# Nanobody design against an Acetobacter orientalis phage tail assembly protein

The target was a phage tail assembly protein from Acetobacter orientalis, possibly a single domain of it.

Target sequence: MNSEATVADDLPPTLTIELDPPIEVKGGATYSELNLSEPLSGQVLNAEKHLKGNFGAAELRLYALTLVSQNSGVPMNVLRDYCPIGTLNRAANYLQRFIEAGQGTGAS

Starting nanobody (VHH), numbered sequentially along the chain: QVQLQESGGGLVQAGGSLRLSCAASGQTKRILAMGWFRQAPGKEREFVALILLSGGTTYYADSVQGRFTISRDNAETTVYLQMNSLKPEDTAVYYCAAIETDPDNFLGPRTYWGQGTQVTVSS

All structures and outcomes below reflect a computational prediction of the interface, and none was measured in a laboratory.

## CDR2 and target E48

With the CDR2 mutations L52V and G55T, the nanobody was predicted to bind more tightly. The starting design had no reliable placement on the target, but binder V52 and T55 now both lay against target E48. T55 also formed a hydrogen bond to it, plausibly through the hydroxyl that glycine lacks. Both mutations were carried into the template, the best design so far and the basis for the next.

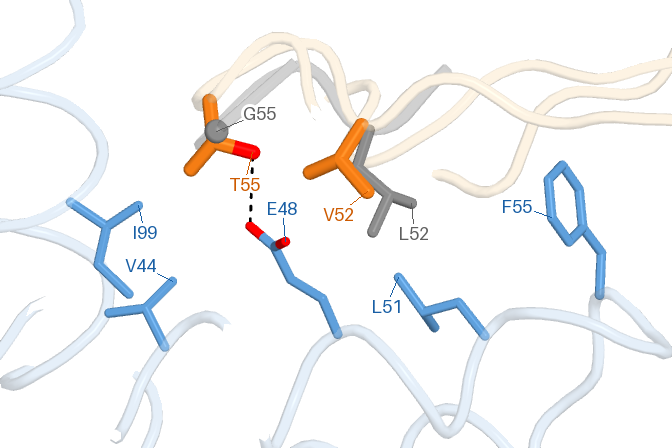
L52V and G55T near target E48 and L51, with old side chains in gray, new ones in orange and target residues in blue. Dashes in these pictures mark polar contacts in a single prediction; the discussion ignores those that don't recur across predictions.

## CDR3 and the target helices

G56N in CDR2 and L107K in CDR3 made predicted binding much weaker. Binder G56 had made no consistent contact, whereas L107 had rested on target I85, L88 and N89, with a backbone hydrogen bond to N89. The variant could not be placed reliably, perhaps because a charged lysine suited that largely nonpolar patch poorly.

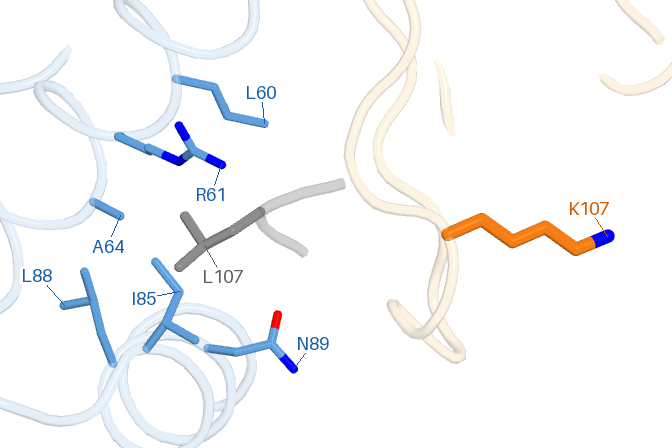
L107K overlaid on the template's pose, near target I85, L88 and N89.

A design combining Y59E, D104E, F106H and P109L was predicted to bind far more weakly. In the template, Y59 touched target E48, K49 and K52, and the D104 backbone bonded to target N89. Binder F106 covered a surface including target L60, Y63 and Q96, while P109 met target A57 and L60. No dependable pose remained, possibly because two large aromatic side chains had become smaller and more polar.

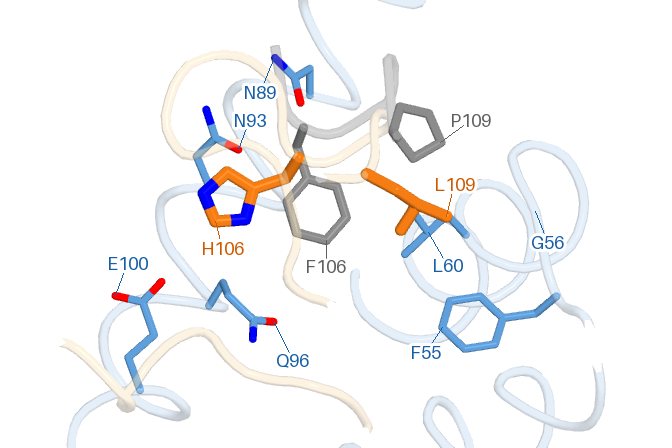
F106H and P109L with target F55, L60, N89 and Q96.

## The surface around target F55

Predicted binding fell sharply with A33H in CDR1 and A97T at the base of CDR3. Both binder alanines had touched target F55, and the variant had no well-defined position. Polar groups may have been poor neighbors for the phenyl ring, although neither mutation was tested alone.

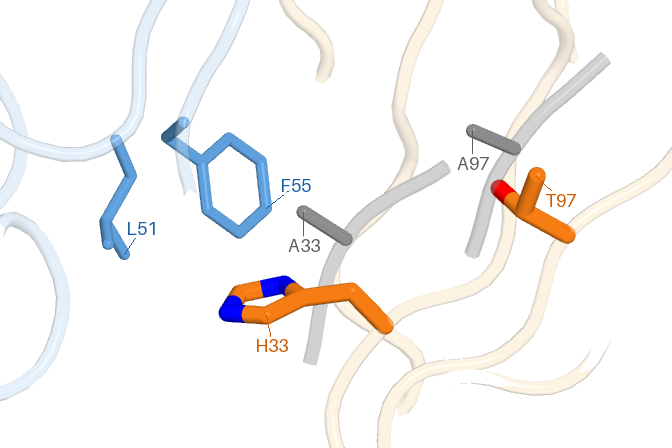
A33H and A97T beside target L51 and F55.

The CDR2 pair L50F and G56P was predicted to bind more weakly than the template. Binder L50 had fitted against target L51, K52 and F55, while G56 had no regular partner. The new complex was uncertain, so crowding by the phenylalanine and backbone strain from the proline both remained possible causes.

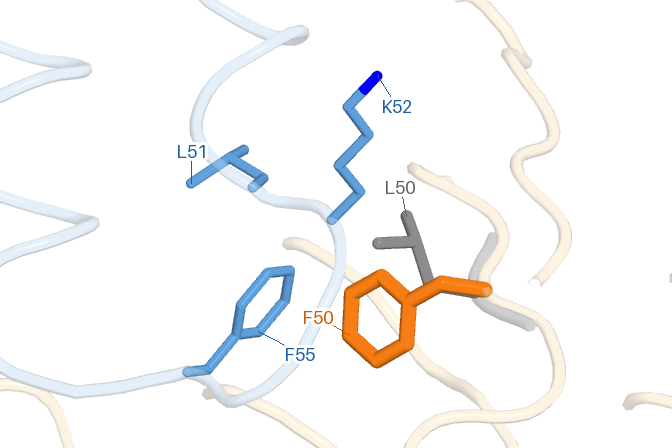
L50F beside target L51, K52 and F55.

## CDR1, CDR2 and the target helices

S54D and T57F led to much weaker predicted binding. Binder S54 had touched target Q103, and T57 had hydrogen bonded to target E48. The design lost its defined pose. Phenylalanine cannot replace threonine's side-chain hydrogen bond, and aspartate added negative charge to a loop facing a glutamate, so either may have contributed.

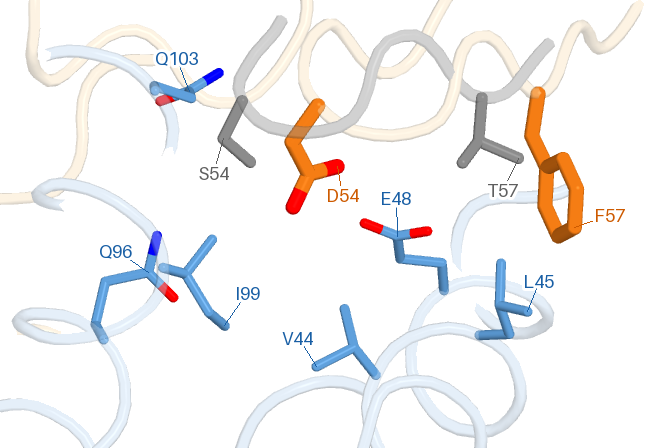
S54D and T57F with target L45, E48 and Q103.

With L32F and T57N, the design was predicted to bind far more tightly. Binder F32 kept the leucine's contacts with target L51 and Y63 and also reached L60 and Q96, suggesting that the ring filled this mostly nonpolar surface better. Binder N57 preserved the hydrogen bond to target E48 and added packing against it.

Elsewhere, binder Y59 gained a hydrogen bond to target E48, the Y60 backbone gained one to target K52, and S54 met target E100. Binder F106 stopped packing against target A64 and N93. The two mutations shared the credit and entered the template together.

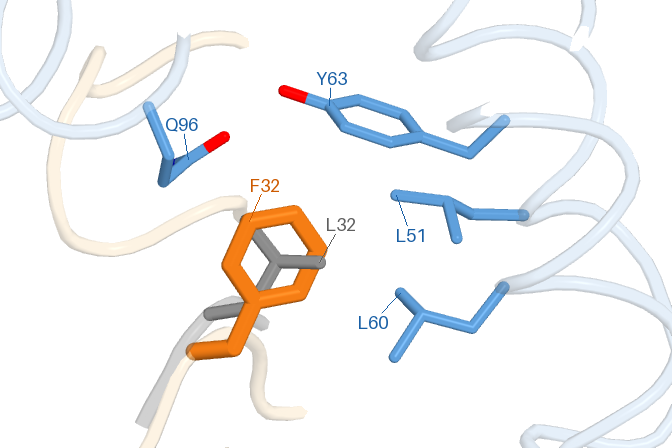
L32F among target L51, L60, Y63 and Q96.

N57R with A97W greatly weakened predicted binding. Binder R57 exchanged the hydrogen bond to target E48 for a salt bridge and reached target L45, while W97 stayed against target F55. Despite some gains elsewhere, framework F37 lost target N54 and F55, and framework F47 traded target K52 for G53. The bulky tryptophan may have displaced this target loop, at a cost that the salt bridge did not offset.

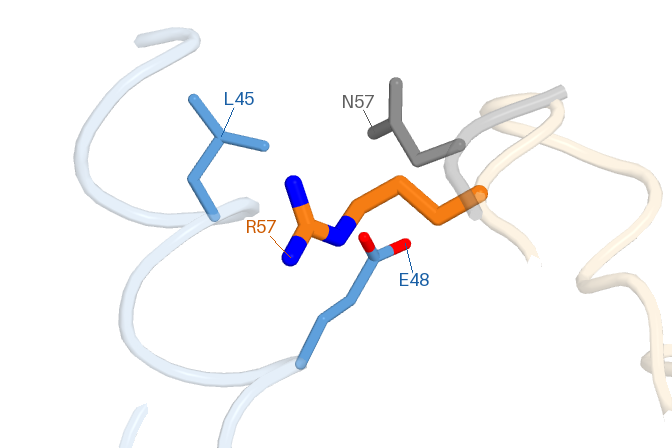
N57R beside target L45 and E48.

## The nonpolar center and target N89

The CDR3 mutations A98T and I99A gave a design predicted to bind much more weakly. Binder residue 98 still only grazed target F55, and A99 kept F55 but lost target G56. Binder A33 and T111 also lost their packing and hydrogen bond, respectively, with target F55. Shortening I99 may have loosened the fit around this loop, despite a new salt bridge from binder D62 to target K52.

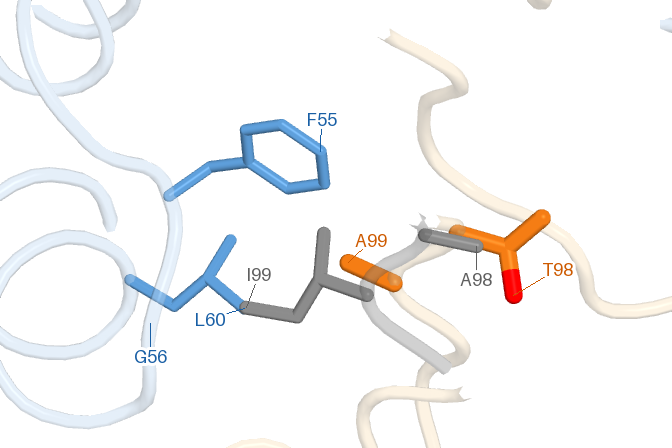
I99A and A98T near target F55, G56 and L60.

Together, F32W, L53T, I99F and D104R caused a large drop in predicted binding. Binder F32 had spanned target L51, L60, Y63 and Q96, and I99 had met target F55 and G56. The D104 backbone had bonded to target N89, while L53 had no lasting contact. No reliable pose emerged, and enlarging both 32 and 99 may have overfilled the interface.

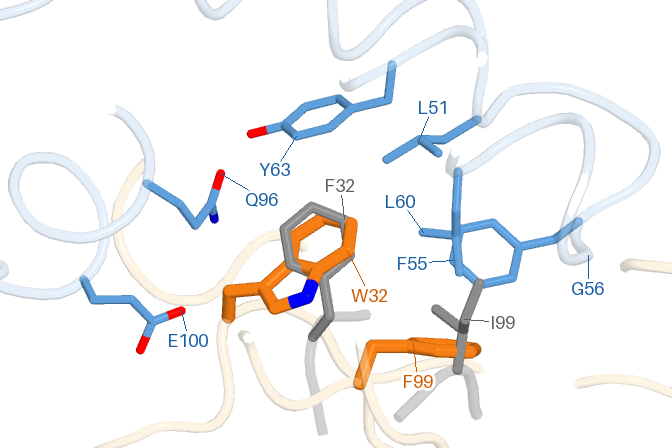
F32W and I99F with target L51, F55, L60 and Y63.

Much weaker binding was also predicted for F32N, T101F, N105L and L107D. These removed the nonpolar side chains that binder F32 and L107 had set against the target helices. They also replaced N105, which had hydrogen bonded to target N89, and enlarged T101, which had only brushed target L60. The variant's position was unresolved, plausibly because polarity was mismatched at several sites.

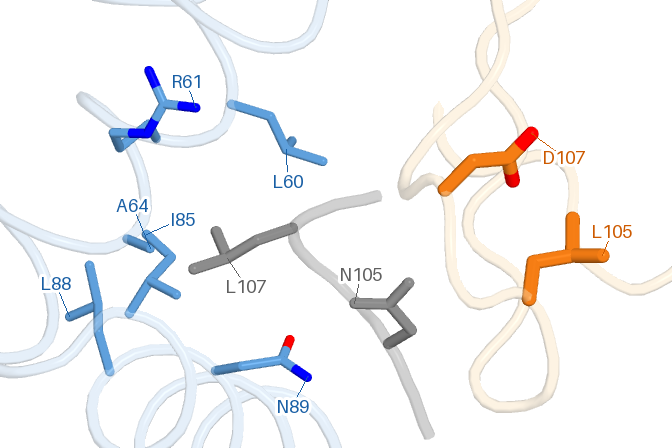
L107D and N105L superimposed on the template's pose, near target I85, L88 and N89.

The design carrying L50P and I99V was predicted to bind far more weakly. Both new residues still touched target F55, but P50 lost target L51 and K52, and V99 lost target G56. The backbone hydrogen bond from binder Y60 to target K52 disappeared as well. The shorter side chains appeared to cover too little of the target, and proline may also have distorted the binder's strand.

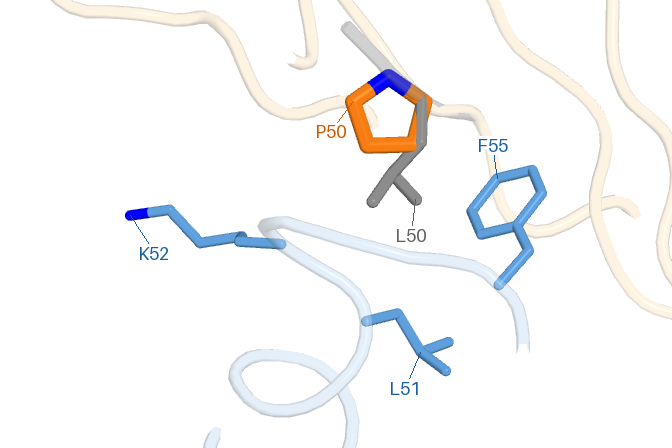
L50P next to target L51, K52 and F55.

F32A, I99F, F106L and L107R weakened predicted binding substantially. The rings of binder F32 and F106 had shared target L60, Y63 and Q96, and both were removed. Binder residue 99 grew beside target F55, and a charge replaced the leucine facing target I85 and L88. With no trustworthy pose, these effects could not be separated.

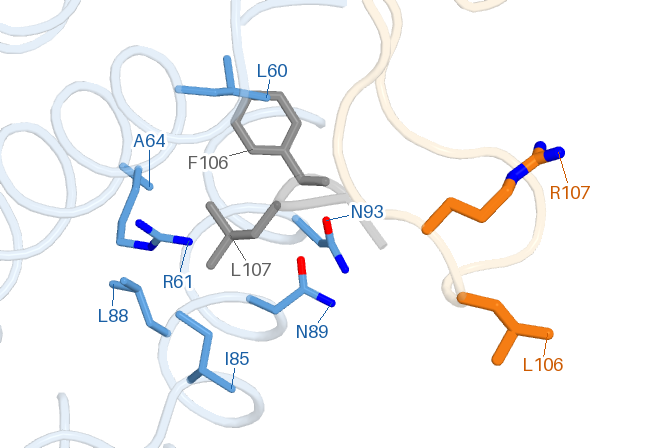
F106L and L107R laid onto the template's pose, with target L60, I85, L88 and N89.

## The rim and adjoining contacts

K29S, V52I, S54A and P103G left predicted binding about the same, and the template was retained. Binder residue 29 had no stable contact in either form, I52 still met target E48, and A54 still met target E100. G103 only skimmed target N93, where the proline's backbone had formed a hydrogen bond. This suggested that neither that bond nor the S54 hydroxyl was essential.

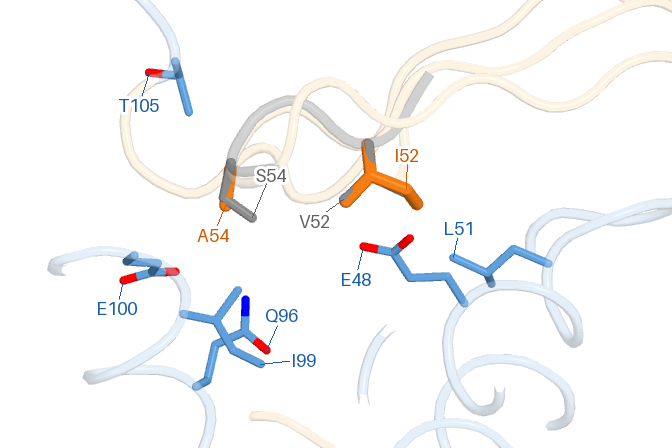
S54A and V52I near target E48, L51 and E100.

A design with G35S, N57Y, A98E and N105K was predicted to bind much more weakly. Binder G35 and A98 had lightly touched target F55, while N57 and N105 had hydrogen bonded to target E48 and N89, respectively. The variant had no clear placement. Disruption of those bonds, or a charge beside the target's phenyl ring, could account for the result.

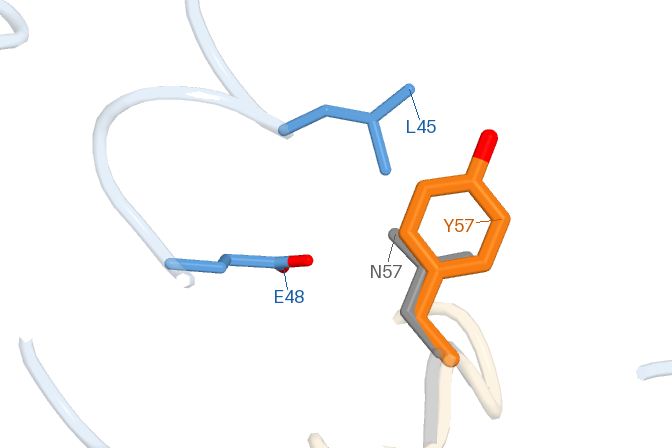
N57Y overlaid on the template's pose, beside target L45 and E48.

R30S, A33L, S54A and E100V produced a design predicted to bind more tightly. Binder L33 kept target F55 and additionally reached L51, so nonpolar bulk may have suited a site where histidine had accompanied a loss. Binder S30 grazed target S108, A54 stayed against target E100, and binder V100 had no steady partner, like the glutamate before it.

Nearby, binder F47 gained packing with target F55 as T111 lost it, and binder I99 shifted from target G56 to L60. A33L offered the clearest explanation but was not isolated. All four mutations joined the template.

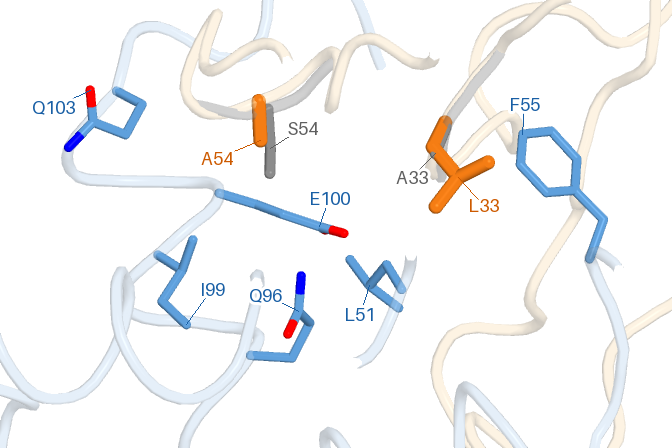
S54A and A33L with target L51, F55 and E100.

Predicted binding was essentially unchanged by I99L and P109G, which were not carried forward. Binder L99 kept target F55 but lost L60, and G109 barely reached target L60, where proline had packed against both A57 and L60. Gains elsewhere, including a salt bridge from binder D62 to target K52, may have compensated.

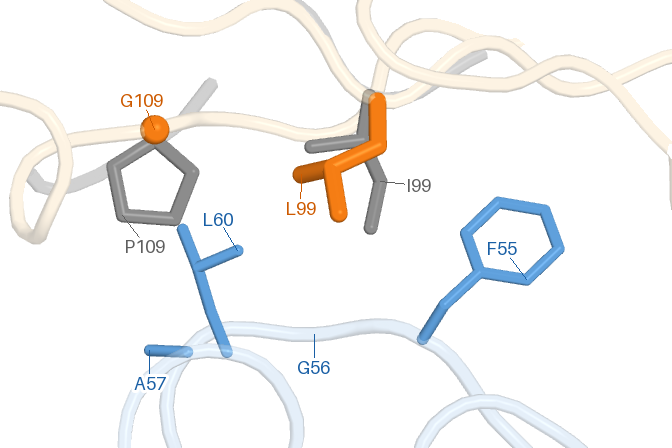
I99L and P109G near target F55, A57 and L60.

With S30D, A54G, T101S and F106L, the nanobody was predicted to bind far more weakly. Binder S30 and T101 had made only glancing contacts, A54 had touched target E100, and F106 had lain across target L60, Y63 and Q96. The variant could not be positioned with confidence. Loss of the ring was a plausible cause, though glycine may also have made CDR2 more flexible.

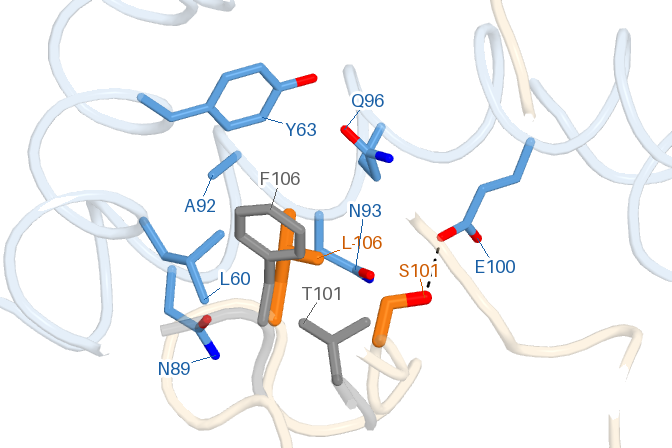
F106L and T101S with target L60, Y63, N89 and Q96.

## The whole interface

The best design carried R30S, L32F, A33L, L52V, S54A, G55T, T57N and E100V. It had a confidently modelled interface and was predicted to bind far more tightly than the starting nanobody.

Final sequence: QVQLQESGGGLVQAGGSLRLSCAASGQTKSIFLMGWFRQAPGKEREFVALIVLATGNTYYADSVQGRFTISRDNAETTVYLQMNSLKPEDTAVYYCAAIVTDPDNFLGPRTYWGQGTQVTVSS

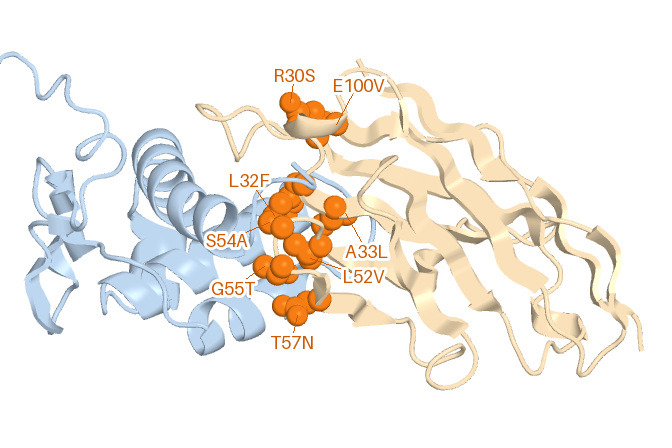
The final complex, with the target in pale blue, the binder in pale orange and side chains that differ from the start as orange spheres.

The predictions favored a closely fitted nonpolar enclosure for target F55, formed by binder L33, F37, F47, L50, A97 and I99, with leucine also tolerated at 99. They also favored phenylalanine at binder 32 and 106, against target L60 and Y63, and leucine at 107, against target I85 and L88.

Around this center, the favored contacts were largely neutral hydrogen bonding groups. Binder T55, N57 and Y59 engaged target E48, while N105 and the CDR3 backbone engaged target N89 or N93. Binder positions 29, 52, 103 and 109 accepted some change, and 54 took serine or alanine.

Because mutations always came in groups, the features to avoid were inferences. The predictions disfavored charge at binder 107, loss of phenylalanine at 32 or 106, and large side chains at 57, even one that formed a salt bridge. Around target F55, they disfavored added polar groups, new aromatic bulk, and shortening of binder residues 50 and 99.